Client: A loop tryptophan stands out in this largely helical site on the STAS/SEC14 domain-containing protein from Moritella.

The target sequence is: MITIINLSEANLFINLSKTITHSDYENVLEPVINDILKQHSQINVCVIFADDFSGLEFHALIDDAMMGIKYWQYWHKIALVSEPKWLHSIATAIEAINPITVETFSTILQAELWFNEEEYF

The starting nanobody is: QVQLQESGGGLVQAGGSLRLTCALSERISSISILGWFRQPPGKEREFVASLSVRDDDTHYTDSVKGRFTISRDNAENTLYLQMNSLKTEDTAVYYCAAIKDAGVLSMFGGVYWGQGTQVTVSS

In silico complex, binder last:
Amino acid sequence: MITIINLSEANLFINLSKTITHSDYENVLEPVINDILKQHSQINVCVIFADDFSGLEFHALIDDAMMGIKYWQYWHKIALVSEPKWLHSIATAIEAINPITVETFSTILQAELWFNEEEYF
Amino acid sequence: QVQLQESGGGLVQAGGSLRLTCALSERISSISILGWFRQPPGKEREFVASLSVRDDDTHYTDSVKGRFTISRDNAENTLYLQMNSLKTEDTAVYYCAAIKDAGVLSMFGGVYWGQGTQVTVSS
Repeated sequence: MITIINLSEANLFINLSKTITHSDYENVLEPVINDILKQHSQINVCVIFADDFSGLEFHALIDDAMMGIKYWQYWHKIALVSEPKWLHSIATAIEAINPITVETFSTILQAELWFNEEEYF
Repeated sequence: QVQLQESGGGLVQAGGSLRLTCALSERISSISILGWFRQPPGKEREFVASLSVRDDDTHYTDSVKGRFTISRDNAENTLYLQMNSLKTEDTAVYYCAAIKDAGVLSMFGGVYWGQGTQVTVSS
């Protein structure tokens, strides 16, 4: 299940719980991303992994990949908030493959502070 | 870093067959999911078929079930799409794709893409 926790400007906060489905991408995530892109050219995403998160159904793995194709130019800062230590391996792999900046945090507040840091260049 | 190169596209009459080939720069055993996508003229890129490397589980979009077969050859580091009973609606640029570490984060750039091969089906 993908749940929108918060949205402020181009800062999107999502919670992942239980098994992620095709409906989560089609009816929850993609509509919100499209709404953000009406007014912004880049999106910051904070992903929070709930304790009961159990992975993606197979169609959702494909939906995830398709989102990558469709929106690849819009991702800016990706924050991961979770207990699972495997998230560091995923964040490292993403940075090694793409120029997207990915960071991990213990709290949502830390992610919010990072999203709102000023860039002087 | 996974590099992908498609080949085997071309012009074929409806009812004909083509076999697409995708060469990978890494061993297939290091990949989680392999797939084929296509972009029809004037449309967005769409899913065609996928293969889970771990268990050889396959999935197809409804419009190609029974006509297309995804397969792989580990020794050749090659992914295939066998396309039979081709229809004019199958006309598209076909892309192979690899998801090295499958998960929710593939959308942020965990997908490797080839450059595409044109398939044109004439009536």

Consultant: That is target Trp75, with each chain numbered sequentially rather than by an antibody scheme. All structures and binding effects here are computed, not measured. The starting nanobody has no dependable predicted pose.

Client: The first step is G103N in the binder's CDR3 loop, where the glycine has no assignable contacts. Is it deleterious to binding?

Consultant: No, it is predicted to be advantageous, and becomes the current lead. A pose emerges, although Asn103 only grazes target Trp86 and Ile90. That hardly explains the gain; replacing a flexible glycine may steady the loop.

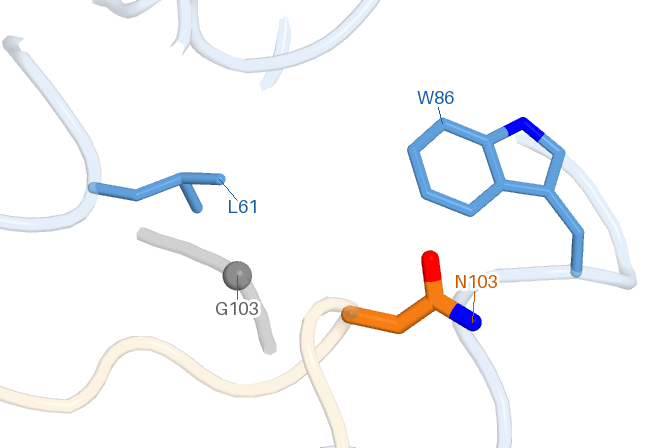
G103N near target Leu61 and Trp86, with the old residue gray, the new one orange and the target's residues blue. These views use one predicted model apiece and draw its polar contacts as dashes; the text counts only contacts that most of the models share.

Client: Binder Phe108 nestles among target Val45, Val47, Trp75, Ile78 and Ile94. Is F108K an improvement?

Consultant: No, a large predicted regression, leaving no reliable pose. Lysine probably brings an unpaired charge into a hydrophobic pocket.

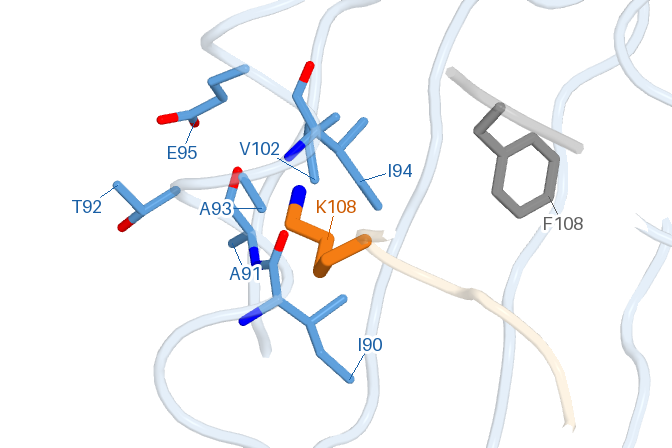
F108K laid onto the earlier design's pose, near target Ile90 and Ile94.

Client: Binder Leu105 rests against target Val47. Would L105H bind less well than the current lead?

Consultant: Yes, far less well in the prediction, and its placement becomes uncertain. A polar imidazole seems a poor substitute for leucine against a nonpolar surface.

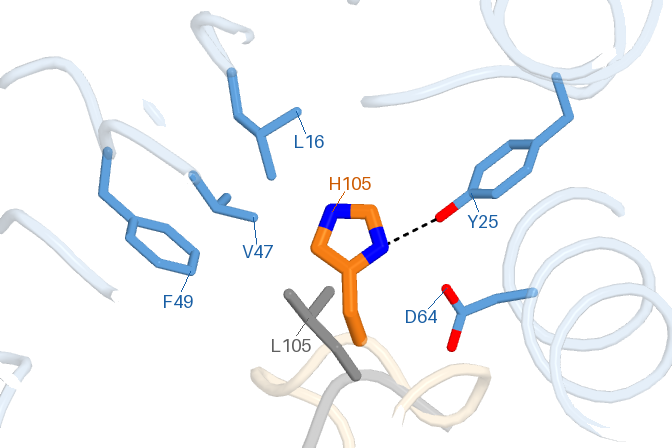
L105H with target Tyr25, Val47 and Phe49.

Client: Binder Met107 touches target Leu29, Asp64, Met67 and Trp75, and its backbone hydrogen-bonds to Asp64 and Trp75. Suppose I say M107W would impair recognition. True?

Consultant: True, predicted recognition is impaired, with no clear pose remaining. The bulky indole may not fit without displacing that bonded backbone.

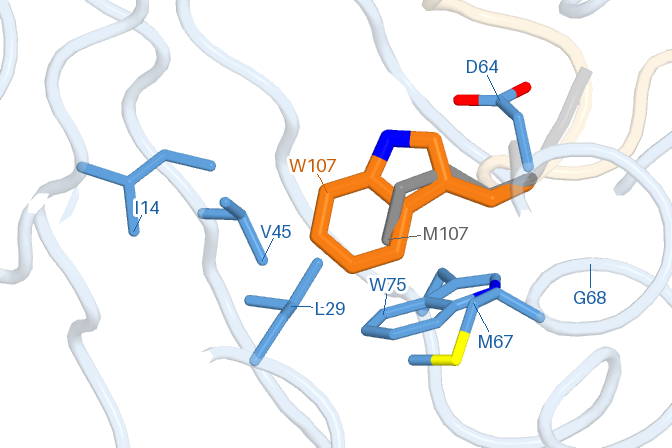
M107W with target Leu29, Asp64, Met67 and Trp75.

Client: L105Y puts tyrosine in place of the leucine against target Val47. Does binding go up, down, or stay flat?

Consultant: Down, by prediction, though less than with histidine. There is no trustworthy pose to inspect, but both swaps introduce flat rings with polar groups, suggesting that this spot prefers an aliphatic side chain.

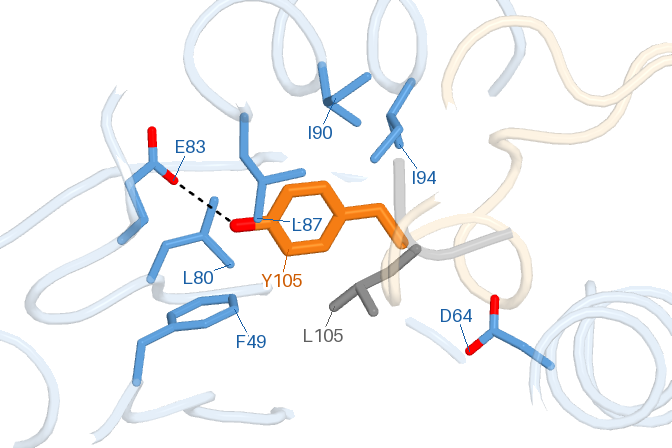
L105Y with target Phe49, Leu80 and Ile90.

Client: We are deciding what to keep, so should M107I, replacing the methionine beside target Leu29 and Met67, bind worse than the current lead?

Consultant: Yes, it is expected to be far worse, with no settled pose. Hydrophobicity alone appears insufficient. Isoleucine is shorter and branches near the backbone, so it may lack methionine's reach and crowd the hydrogen bonds.

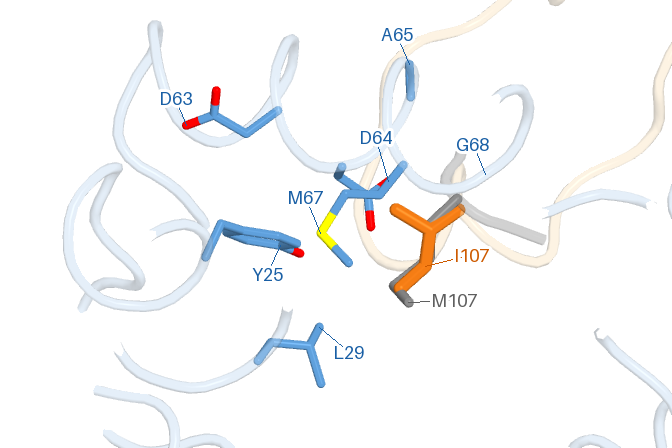
M107I with target Leu29, Asp64 and Met67.

Client: Binder Ser50, in CDR2, touches target Phe58, while binder Asn103 skims target Trp86 and Ile90. Is S50A+N103W deleterious?

Consultant: Yes, it is predicted to be deleterious, and the contacts can no longer be assigned. Losing the hydroxyl, adding a large ring, or both could be responsible; this step cannot separate them.

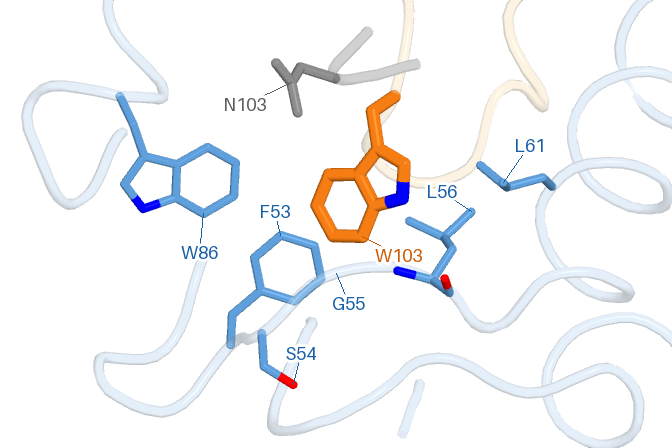
N103W laid onto the earlier design's pose, near target Phe53, Leu56 and Trp86.

Client: Does M107F, replacing the methionine that meets target Asp64 and Trp75, represent an improvement?

Consultant: No, a large computed regression, without a dependable pose. Phenylalanine, tryptophan and isoleucine all fall short, which suggests a need for a slender, flexible chain.

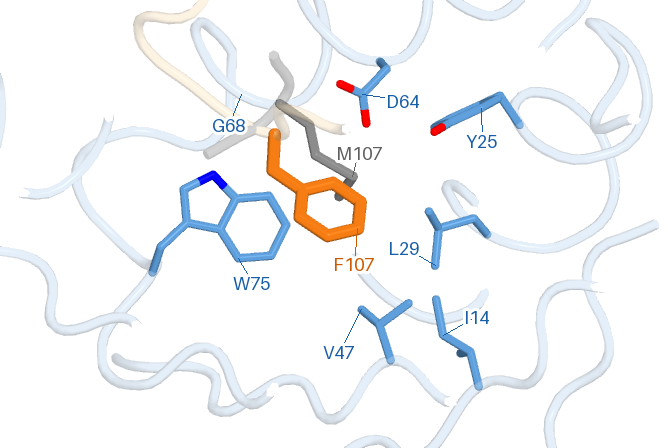
M107F with target Leu29, Asp64 and Trp75.

Client: Binder Tyr112, in CDR3, just brushes target Ile97. Would Y112W bind less well than the current lead?

Consultant: No, about as well, according to the prediction. Trp112 sits more fully against Ile97, and binder Val104 picks up target Leu16 and Phe53. The added contact brings no clear benefit, so the current lead still carries only G103N.

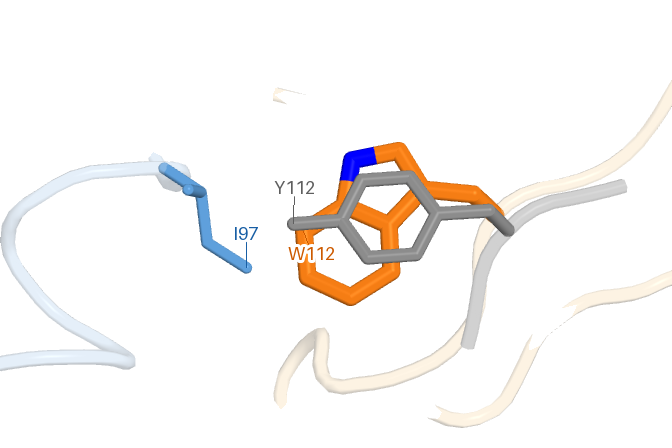
Y112W with target Ile97.

Client: M107D+F108L changes both the methionine beside target Asp64 and the phenylalanine among target Val45, Trp75 and Ile78. It would impair recognition: true?

Consultant: True, modelled recognition is severely impaired, and no pose is convincing. Aspartate could repel target Asp64, and leucine could underfill the pocket, but neither swap is tested alone.

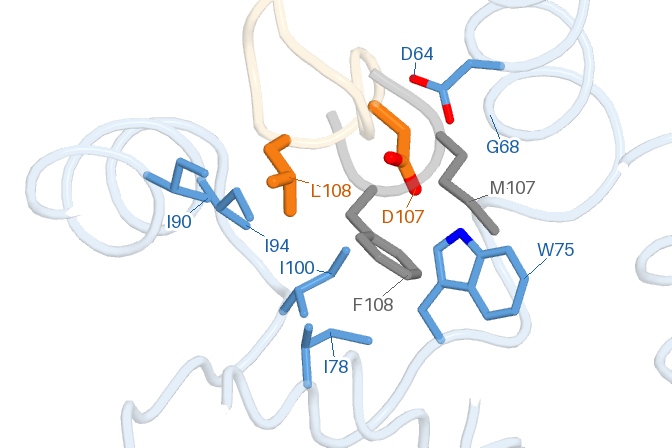
M107D+F108L laid onto the earlier design's pose, near target Asp64, Trp75 and Ile78.

Client: F108Y adds a hydroxyl to the ring lying against target Val47, Ile78 and Ile94. Up, down, or flat?

Consultant: Predicted binding goes sharply down, and the pose becomes unreliable. Keeping an aromatic ring is not enough. The pocket probably offers the hydroxyl too little room or no hydrogen-bond partner to repay its removal from water.

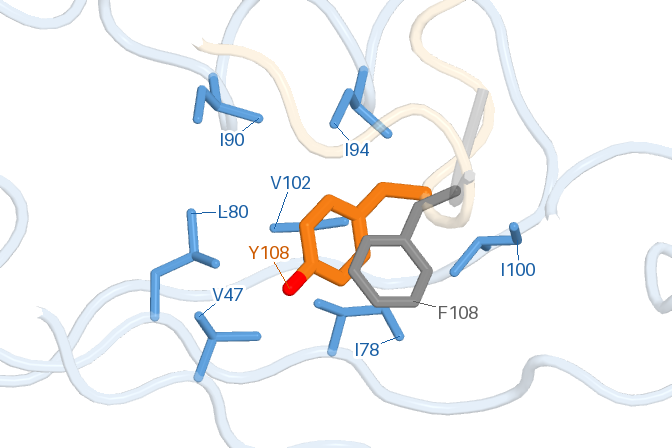
F108Y with target Val47, Ile78, Leu80 and Ile94.

Client: Binder Ala102 lightly touches target Leu61. Binder Ser106 lies against target Asp64 and Ala65, with a backbone hydrogen bond to Asp64. Should A102G+S106A bind worse than the current lead?

Consultant: No, it is predicted to bind better, and both swaps join G103N in the current lead. Gly102 grazes target Ile90, and Ala106 keeps serine's contacts, including the hydrogen bond, which needs no hydroxyl. Elsewhere, binder Val104 gains target Phe53, binder Leu105 gains target Phe49, and binder His59 meets the target's own His59. Smaller residues may let the loop seat more closely, though neither swap can take the credit alone.

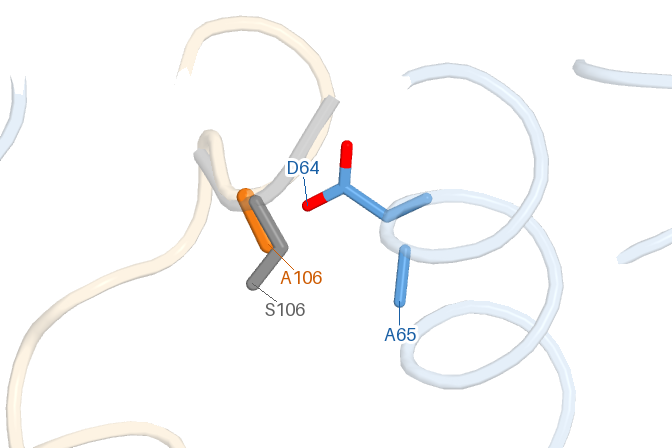
S106A with target Asp64 and Ala65.

Client: Binder Gly102 has only that glancing contact with target Ile90. Is G102W deleterious?

Consultant: Yes, deleterious in the prediction. Trp102 finds no lasting partner on the target. Binder Phe47 gains target Phe58, but the contact between the two His59 residues disappears. The added bulk may shift the binder without contributing packing of its own.

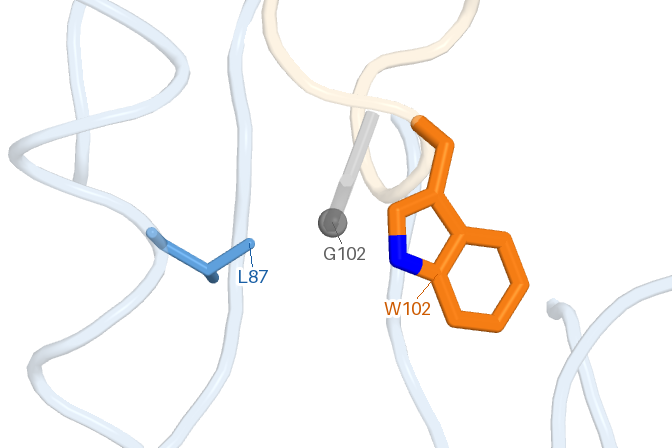
G102W with target Leu87.

Client: Binder Ser50 now touches target Phe58 and Ile62, and binder Phe108 still occupies the pocket by target Trp75. Is S50N+F108H an improvement?

Consultant: No, a large predicted regression, with no credible pose. A polar histidine in that pocket would fit the trouble seen with lysine and tyrosine, but Asn50 may also contribute.

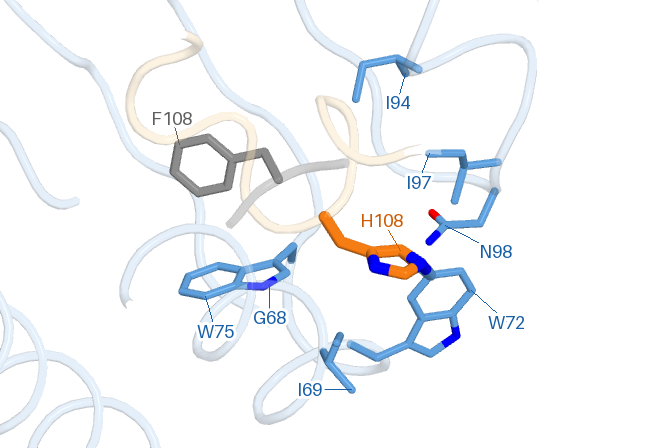
F108H with target Trp72, Trp75 and Ile94.

Client: Binder His59, in CDR2, lies against target Phe58 and His59. Would H59L bind less well than the current lead?

Consultant: No, it is predicted to bind far better, and the swap is kept. Leu59 has the same partners, and its nonpolar chain may suit their ring faces better. Farther away, binder Gly110 gains a backbone-to-backbone hydrogen bond with target Ile94, and binder Tyr112 a hydrogen bond to target Glu95. Binder Met107 loses its packing against target Trp75, as does binder Phe108 against target Val47. Some of the gain may therefore come from a wider resettling of the interface.

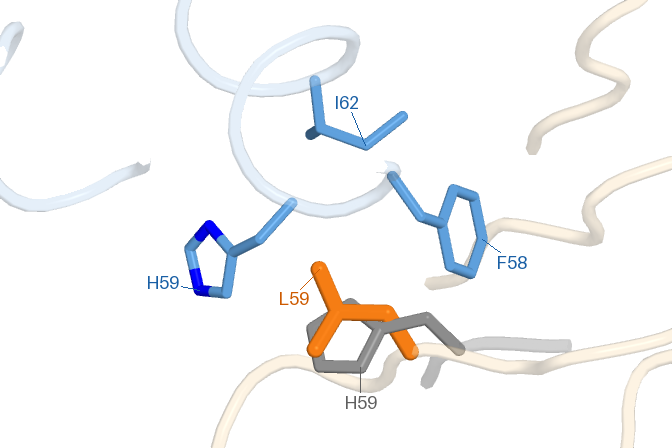
H59L with target Phe58, His59 and Ile62.

Client: Which design comes out best overall?

Consultant: The one carrying H59L+A102G+G103N+S106A. Its predicted binding is far better than the start's, and its interface is modelled with confidence.

Its sequence is: QVQLQESGGGLVQAGGSLRLTCALSERISSISILGWFRQPPGKEREFVASLSVRDDDTLYTDSVKGRFTISRDNAENTLYLQMNSLKTEDTAVYYCAAIKDGNVLAMFGGVYWGQGTQVTVSS

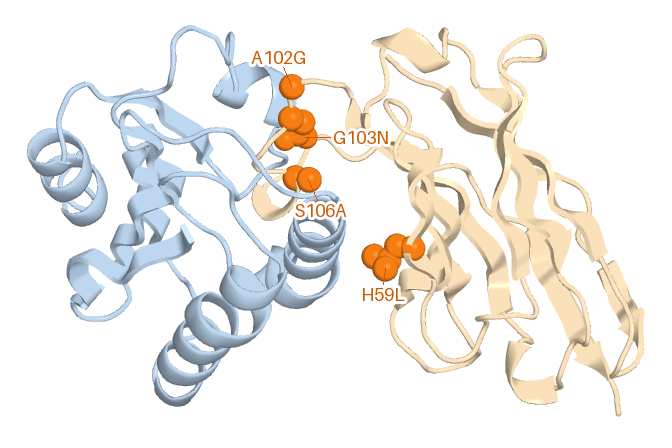
The whole final complex, with the target pale blue, the binder pale orange and side chains that differ from the start as orange spheres.

Client: So what does this target want from a binder?

Consultant: The predictions favor a hydrophobic CDR3 held by backbone hydrogen bonds. They prefer aliphatic Leu105 against target Val47 and Ile90, flexible Met107 against target Leu29 and Met67, and the plain ring of Phe108 among target Val45, Trp75, Ile78 and Ile94. Binder Val104 adds packing with target Phe53, Leu56 and Leu87. The binder's backbone at 106 and 107 engages target Asp64, while its Gly110 and Tyr112 bond to target Ile94 and Glu95, respectively.

They also favor covering the target helix around Phe58, especially with leucine at binder position 59, while framework Phe37, Phe47 and Trp113 cover the stretch bearing target Ile62, Met66 and Ile69. In the supporting CDR3 positions, they favor asparagine over glycine at 103, and small residues at 102 and 106, judged as a pair.

They argue against charged or polar groups at binder position 108, polar rings at 105, rings or branching at 107, and tryptophan's bulk at 102.